# A nanobody against an HMG box protein

The target is an HMG box domain-containing protein from Diversispora epigaea: MNSFDTLLANINRNNIHPPPEIEEVLNFFNSKKPMRDYNRCHTYKIFRYSVAKECKRIGEFNAILIGRTTNHLWNTSTSQEKAEYFNLAQRLYKKNKIYPTRRSSERKSITTVI

The starting nanobody, numbered sequentially along its chain, is: QVQLQESGGGLVQAGDSLRLSCAASGRTISDYVMGWFRQAPGKEREFVAASWTKTYYGDSVKGRFTISRNNAKNTVYLQMNSLKPEDTAVYYCVAYVTSSDSGLFRLVGTAYWGQGTQVTVSS

Predicted complex (target, then binder):
């Protein structure tokens, strides 16, 4: 069994869904490297945070494997599971204290990709 | 097959230090990623530390715990400083072989586990 399949088999999805509490995510993103993305990328970054936390709990620190796992788990998430992450991202954005000044052109460029 | 035997667990007070030892037999530890996991009652097993080409630490222990090994004694150690009640758990030594990729840490794969040693930290 390859490393990717082994990592997937050991992930507990209940540690990824539902999303973490807003305060946990705030603490993560307000650590000494403020977030520079201000749109749909934040939803994915919150999801990646959850997946990385679970990977690290089971002892996987390889960023390439974590990234592949994040993509796989996102693509196999239900519409409701994805919506919960979108909701959390929106609530974080509305608190506005998490994100630096955003620019409309950068936002449009990022958000038009599917 | 590698056999692993942990020792050094016990009851200590918050702020104390402990050193865990893991003696390996059957194979040399130089061929393995060596690590420590822990499991508190009612919780999932969680990664603590690993020693391979680099050392890796769980976020909750980073800066307080240090993994080291002595290949000549075929033994791996976990130095635990500034212990907290949250560190109370059974600590397991683990040895594993990954089938791939130099320089990458992975404990997900074929693994050999010790029986565990209890660490209890009272407030």
């Amino acid at each position: 069994m390859n490393s990717f399949d082994t990592l997937l088999a050991n992930i507990n999805r209940n540690n990824i869904h539902p999303p973490p509490e807003i305060e946990e995510v705030l603490n993560f993103f307000n650590s000494k490297k403020p977030m520079r993305d201000y749109n749909r990328c934040h939803t994915y970054k919150i999801f990646r945070y959850s997946v990385a936390k679970e990977c690290k709990r089971i002892g996987e620190f390889n960023a390439i494997l974590i990234g592949r796992t994040t993509n796989h788990l996102w693509n196999t998430s239900t519409s409701q599971e994805k919506a919960e992450y979108f909701n959390l991202a929106q609530r974080l954005y509305k608190k506005n204290k998490i994100y630096p000044t955003r620019r409309s052109s950068e936002r449009k460029s990022i958000t038009t990709v599917i | 097959q590698v056999q692993l035997q942990e020792s050094g667990g016990g009851l200590v007070q918050a702020g104390d230090s402990l050193r865990l030892s893991c003696a390996a037999s059957g194979r040399t530890i130089s061929d393995y990623v060596m690590g420590w996991f822990r499991q508190a009652p009612g919780k999932e097993r969680e990664f603590v530390a690993a020693s391979w080409t680099k050392t890796y630490y769980g976020d909750s222990v980073k800066g307080r715990f240090t993994i080291s090994r002595n290949n000549a004694k075929n033994t791996v150690y976990l130095q635990m400083n500034s212990l907290k009640p949250e560190d109370t758990a059974v600590y397991y030594c683990v040895a594993y072989v990954t089938s791939s990729d130099s320089g990458l840490f992975r404990l997900v794969g074929t693994a050999y586990w010790g029986q565990g040693t209890q660490v209890t930290v009272s407030s």

All structures and binding effects here are computed estimates that only experiments could confirm.

## CDR3 and CDR2 near the target's Glu60 and Phe61

The first design changes Ser102 to Gly and Gly103 to Ser in the nanobody's CDR3, for a predicted gain. Neither original residue has a steady contact. Now Ser103 hydrogen-bonds to the target's Glu60, and Gly102 grazes its Asn62. The pose shifts, and Asp101 replaces Arg106 as the hydrogen-bond partner of target Ser3. A hydroxyl suits a carboxylate, and glycine may help the loop turn, though their contributions cannot be separated. This design becomes the current lead.

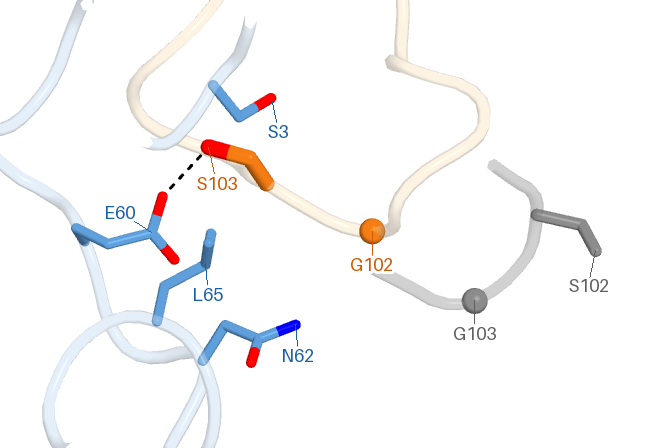
Ser102 to Gly and Gly103 to Ser near target Ser3, Glu60 and Asn62, with old side chains gray (overlaid on the new pose), new ones orange and target residues blue. Throughout, dashed lines are the polar contacts of just the one model drawn; the text follows the consensus of the predictions, so the two can differ.

Next come Tyr57 to His and Asp59 to Ser in CDR2, with Phe105 to Tyr in CDR3. The nanobody is far less likely to bind, by the model, and finds no reliable pose. In the current lead, Tyr57 only brushes target Phe61 and Asp59 has no steady partner, whereas Phe105 rests against target Ile58 and Gly59. An added hydroxyl may fit poorly there, but any of the edits could be responsible. None is kept.

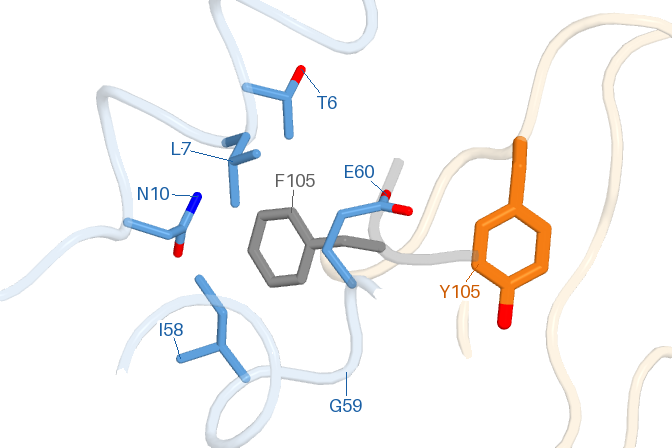
Phe105 to Tyr, overlaid on the earlier pose, near target Ile58, Gly59 and Glu60.

Combining Ser103 to Gly, Leu104 to Phe and Arg106 to Phe leaves predicted binding about the same. The hydrogen bonds from Ser103 and the Leu104 backbone to target Glu60 give way to a Gly103 backbone bond with target Ser3 and contact between Phe104 and target Phe61. Phe106 skims target Ile58, where arginine skimmed Met1, Ser3 and Glu60. The new contacts may roughly repay the lost ones, and the current lead stays.

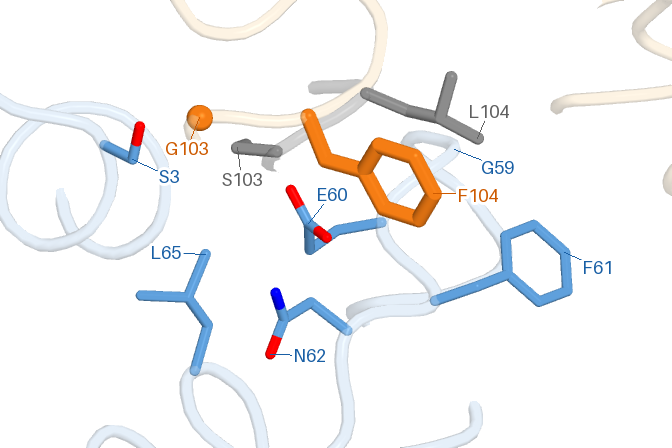
Leu104 to Phe and Ser103 to Gly near target Ser3, Glu60 and Phe61.

Tyr57 to Leu with Ser99 to Gly also makes little predicted difference. Leucine brushes target Phe61 just as tyrosine did, and glycine gives up only a faint contact with target Ser3. Both positions appear peripheral, and neither edit is carried forward.

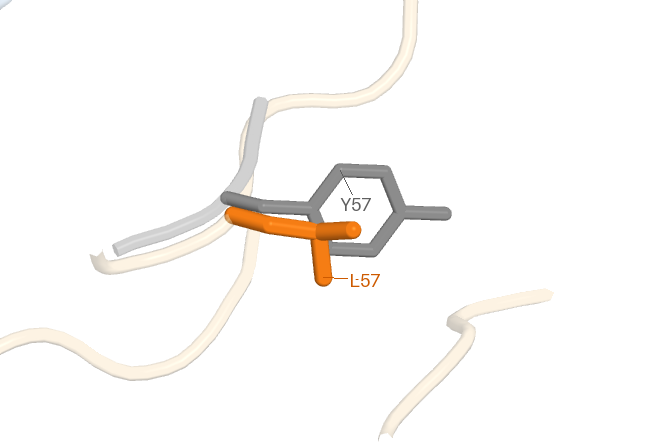
Tyr57 to Leu, with no target residue close enough to be drawn.

## The middle of CDR3

Arg106 to Tyr, made alone, brings a large predicted loss. Arginine lies only lightly against the target's Met1, Ser3 and Glu60, yet with tyrosine the model cannot place the nanobody reliably. Such weak contacts do not explain so large an effect. Arg106 stays.

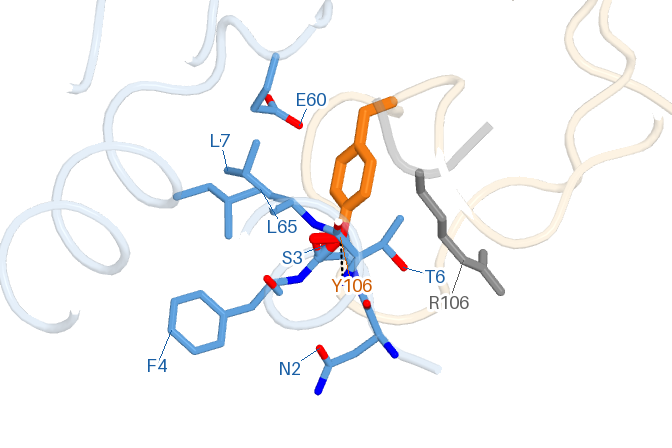
Arg106 to Tyr near target Asn2, Ser3, Thr6 and Glu60.

Changing Asp101 to Thr and Gly102 to Tyr is predicted to weaken binding sharply, and no dependable complex emerges. Asp101 had been hydrogen-bonded to target Ser3, with Gly102 just reaching target Asn62. Losing the carboxylate or crowding a tight turn with a ring could each unsettle the loop. Both edits are dropped.

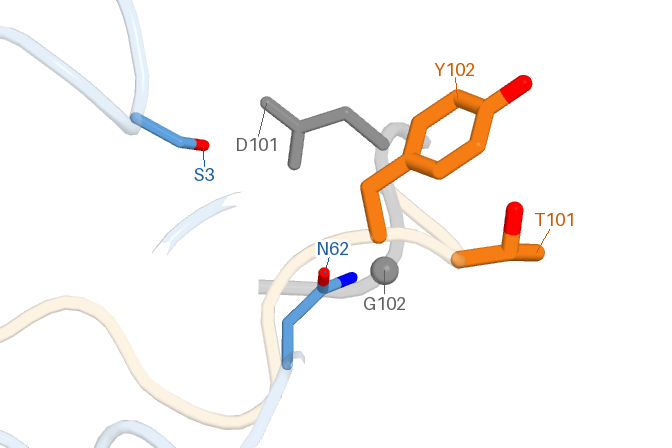
Asp101 to Thr and Gly102 to Tyr, overlaid on the earlier pose, near target Ser3 and Asn62.

With Ser103 to Asn, the design is much less likely to bind, by the model. Serine's hydrogen bond to target Glu60 is replaced by an uncertain pose. Asparagine can also donate hydrogen bonds, so its greater size or different geometry is the likelier problem. Serine is retained.

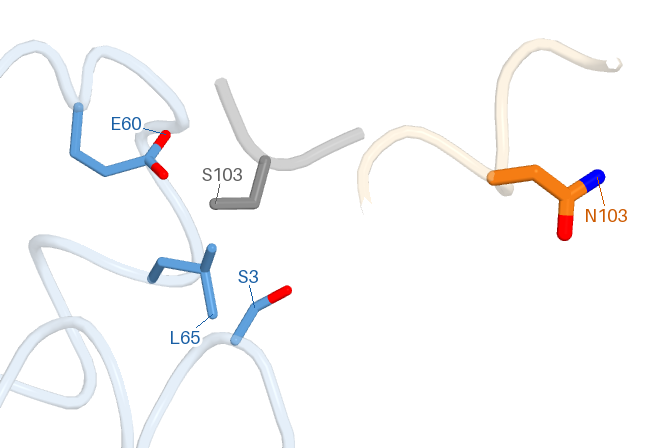
Ser103 to Asn, overlaid on the earlier pose, near target Ser3, Glu60 and Leu65.

A large predicted loss follows Asp59 to Lys with Leu104 to Arg, and both are discarded. Asp59 has no steady contact to lose, while Leu104 bonds to target Glu60 through its backbone, which arginine could in principle still do. The variant has no trustworthy pose, however. Added positive charge may be unwelcome near the target's Lys56 and Arg57, but neither edit is tested alone.

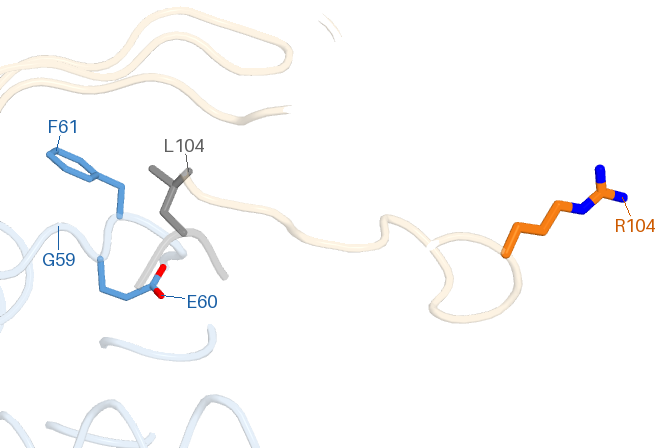
Leu104 to Arg, overlaid on the earlier pose, near target Gly59, Glu60 and Phe61.

Ser103 to Phe is predicted to weaken binding greatly, leaving the nanobody without a settled position. The ring cannot supply serine's hydrogen bond to target Glu60 and needs much more room. Since glycine was tolerated in an earlier combination, bulk probably matters as well as the missing hydroxyl. The current lead is unchanged.

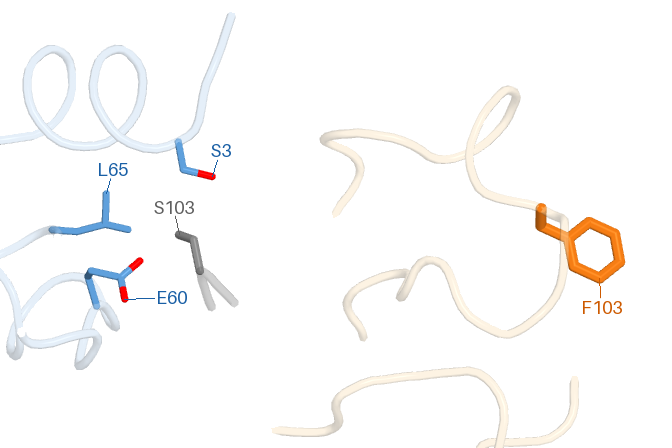
Ser103 to Phe, overlaid on the earlier pose, near target Ser3, Glu60 and Leu65.

Ser99 to Pro, Leu104 to Phe and Phe105 to Tyr together give a large predicted loss and are set aside. The original residues graze target Ser3, bond to Glu60 and lie against Ile58 and Gly59, respectively; the variant cannot be placed with confidence. Phe104 was tolerated before, so suspicion falls on proline's rigid backbone or on Tyr105, now present in a second unfavorable combination.

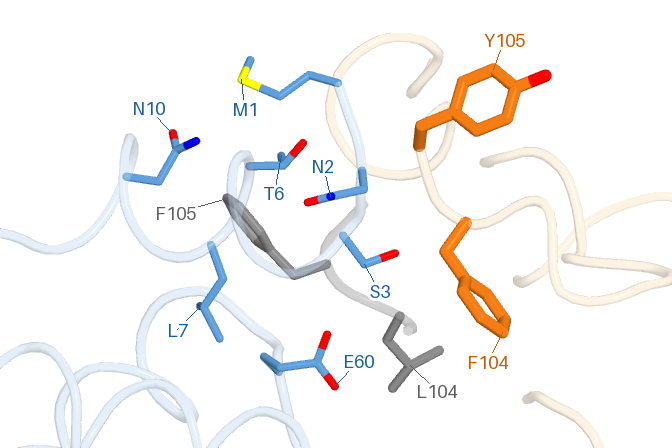
Phe105 to Tyr and Leu104 to Phe, overlaid on the earlier pose, near target Thr6, Leu7, Asn10 and Glu60.

## CDR3 along the target's N-terminal helix

Leu107 to Gly is predicted to strengthen binding. Leucine has no steady target contact, whereas glycine comes lightly against the target's Thr6 and Asn10. These contacts are slight, so the benefit plausibly comes from removing bulk or freeing the backbone, letting CDR3 settle against the helix. This design becomes the current lead.

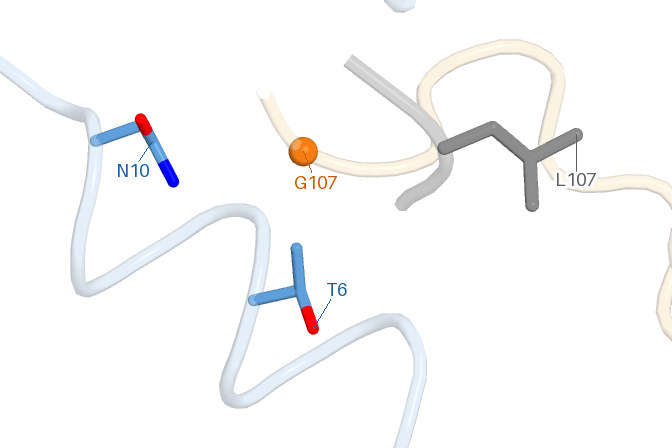
Leu107 to Gly near target Thr6 and Asn10, with the old binder overlaid on the new pose.

On this background, Arg106 to Tyr again gives a large predicted loss and is not kept. Arginine now only grazes target Thr6, yet replacing it leaves the pose unresolved. Gly107 is evidently not enough to accommodate the tyrosine, for reasons the contacts do not reveal.

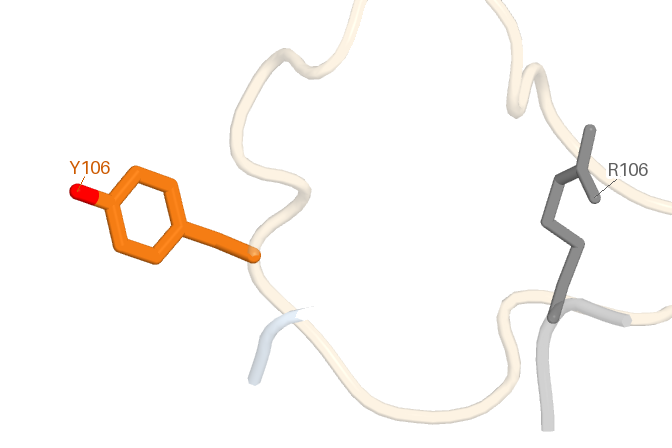
Arg106 to Tyr, overlaid on the earlier pose, with no target residue close enough to be drawn.

Asp101 to Ser makes the nanobody far less likely to bind, by the model. Serine preserves the hydrogen bond to target Ser3, but backbone bonds disappear further along the loop, from Gly102 to target Asn62 and from Leu104 to target Glu60. Aspartate therefore seems to help shape CDR3 beyond making its own contact, and it stays.

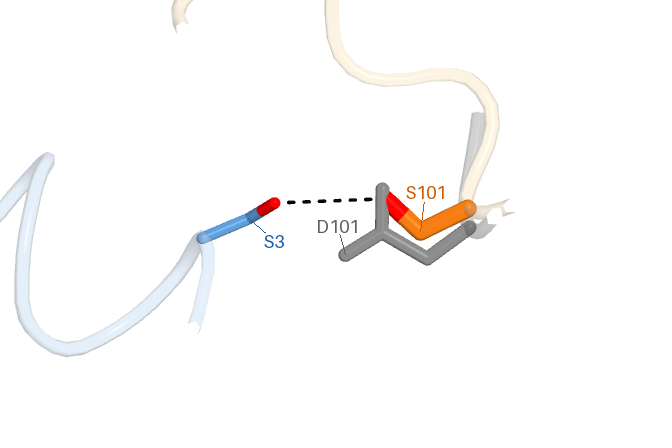
Asp101 to Ser beside target Ser3.

The combination of Ser99 to Asp, Asp101 to Ser and Arg106 to Tyr is predicted to weaken binding severely. The current lead's bond from Asp101 to target Ser3, and its light contacts from Ser99 to Ser3 and Arg106 to Thr6, give way to an unreliable pose. Ser101 and Tyr106 are each unfavorable alone, and a carboxylate at position 99 does not rescue them. All are dropped.

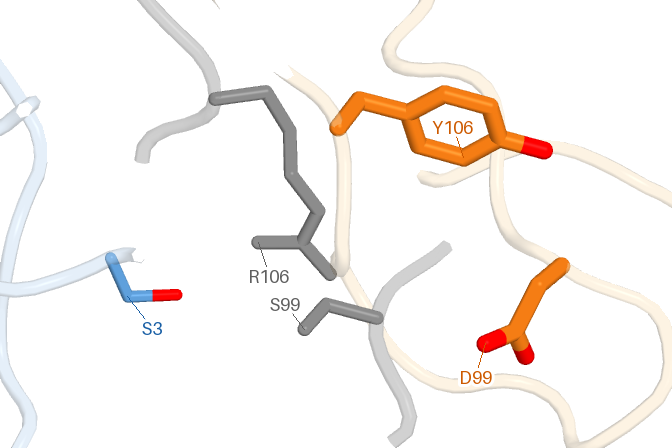
Arg106 to Tyr and Ser99 to Asp, overlaid on the earlier pose, near target Ser3.

Thr98 to Arg, Arg106 to Tyr and Thr110 to Ser together produce a predicted gain. Where Arg106 merely grazed target Thr6, Tyr106 lies against the target's Asn2, Ser3 and Thr6 and hydrogen-bonds to the backbone of Met1. Its ring offers a broad surface and its hydroxyl a polar anchor. Positions 98 and 110 have no steady target contact before or after. Because tyrosine alone was unfavorable, one or both companion edits probably help position the loop. All three enter the current lead.

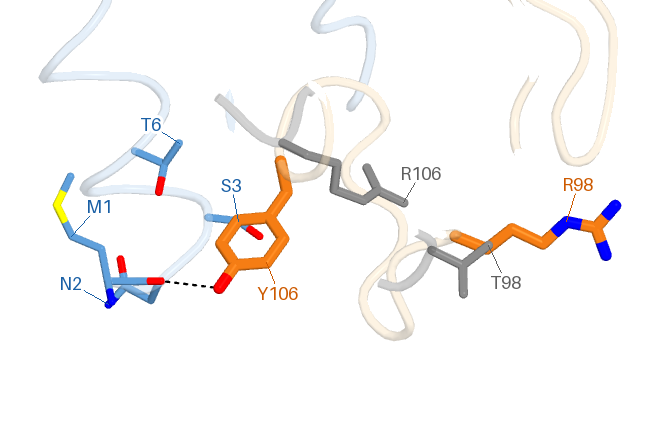
Arg106 to Tyr and Thr98 to Arg, with target Met1, Asn2, Ser3 and Thr6.

## Around the target's Gly59 to Asn62 loop

Leu104 to Tyr results in a large predicted loss. Leucine sits against target Phe61 while its backbone bonds to Glu60; tyrosine instead meets target Asn62 and Ile64 in a different pose. Phenylalanine was tolerated in an earlier combination, so the hydroxyl or the changed loop context may matter more than the ring itself. Leu104 remains.

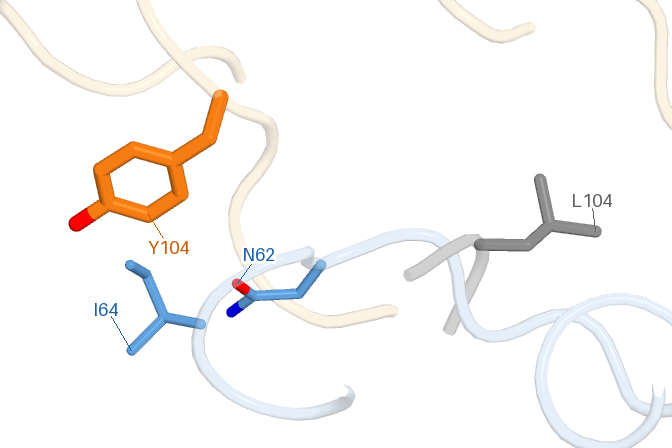
Leu104 to Tyr near target Asn62 and Ile64, with the old binder overlaid on the new pose.

With Ser103 to Thr, Phe105 to Ala and Tyr106 to Arg, the design is much less likely to bind, by the model, and has no credible pose. In the current lead, Ser103 bonds to target Glu60 and Tyr106 covers the target's N-terminus. Phe105 nestles among target Thr6, Leu7, Asn10, Ile58 and Glu60, also bonding to Glu60 through its backbone. Alanine could not fill that space, though the loss cannot be assigned to one edit. None is kept.

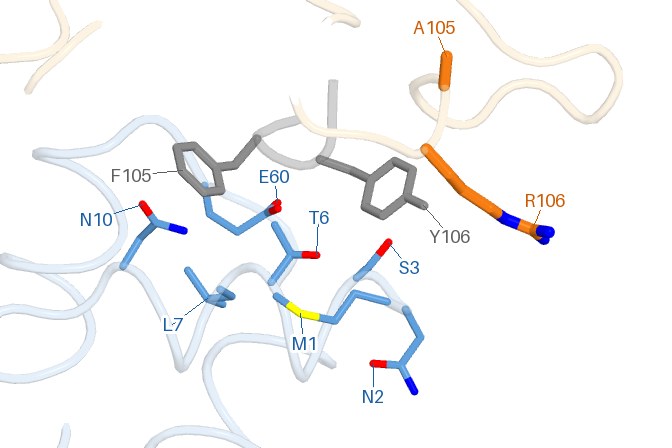
Phe105 to Ala and Tyr106 to Arg, overlaid on the earlier pose, near target Met1, Ser3, Thr6, Leu7, Asn10 and Glu60.

Ser103 to Asp brings a large predicted loss, with no dependable placement of the nanobody. It replaces a hydrogen-bond donor facing target Glu60 with a larger, negatively charged group. Repulsion probably adds to the crowding suggested by asparagine and phenylalanine, and serine stays.

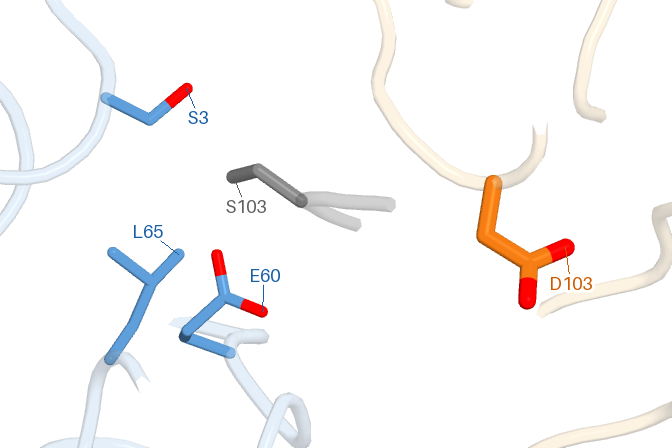
Ser103 to Asp, overlaid on the earlier pose, near target Ser3, Glu60 and Leu65.

Tyr56 to Phe, Asp59 to Tyr and Gly102 to Ser are together predicted to weaken binding markedly. Locally, little seems amiss: Phe56 still rests on target Phe61, Ser102 keeps the backbone bond to target Asn62, and Tyr59 hydrogen-bonds to target Lys56, which aspartate only brushed. However, Tyr106 loses its bond to target Met1 and its contact with Thr6. The new bond apparently does not offset that disturbance, whichever edit causes it, and the current lead stands.

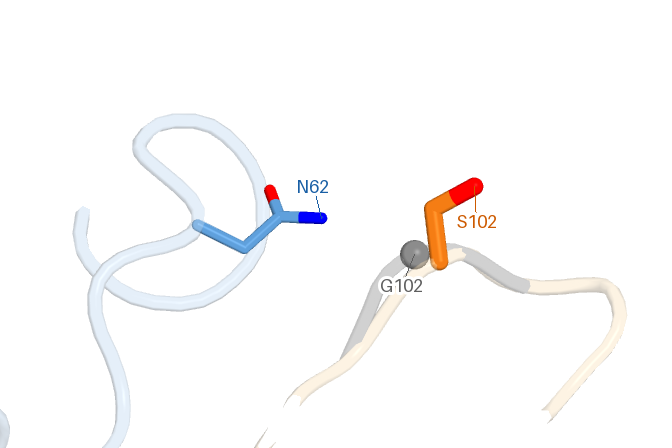
Gly102 to Ser beside target Asn62.

## The interface as a whole

The best design overall carries Thr98 to Arg, Ser102 to Gly, Gly103 to Ser, Arg106 to Tyr, Leu107 to Gly and Thr110 to Ser. It has a confidently modelled interface and is far more likely to bind than the start, by the model. Its sequence is: QVQLQESGGGLVQAGDSLRLSCAASGRTISDYVMGWFRQAPGKEREFVAASWTKTYYGDSVKGRFTISRNNAKNTVYLQMNSLKPEDTAVYYCVAYVRSSDGSLFYGVGSAYWGQGTQVTVSS

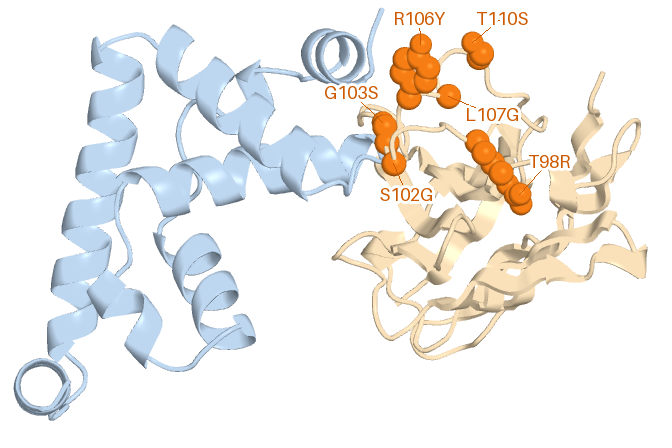
The final complex, with the target pale blue, the nanobody pale orange and side chains that differ from the start as orange spheres.

The predictions favor a binder that spans the target's N-terminal helix and its Arg57 to Asn62 stretch. The framework, never edited, holds the same contacts in the first and final complexes. Phe37 meets target Ile58, while Phe47, joined by CDR2's Tyr56, covers target Phe61. Glu44 forms a salt bridge with target Arg57 and hydrogen bonds with Asn12 and Asn15, despite lying near the target's like-charged Glu54. The backbones of Arg45 and Phe47 also bond to Arg57.

In CDR3, the predictions favor aspartate at 101 for target Ser3, glycine at 102 beside Asn62 and a small hydroxyl side chain at 103 for Glu60. They favor hydrophobic leucine at 104 against Phe61, phenylalanine at 105 between the target's helix and loop, and glycine at 107. Tyrosine at 106 is favored only in the design that also has Arg98 and Ser110. They disfavor bulk or negative charge at 103, serine at 101, tyrosine at 104, and edits that preserve or add a local contact while disrupting the rest of the loop.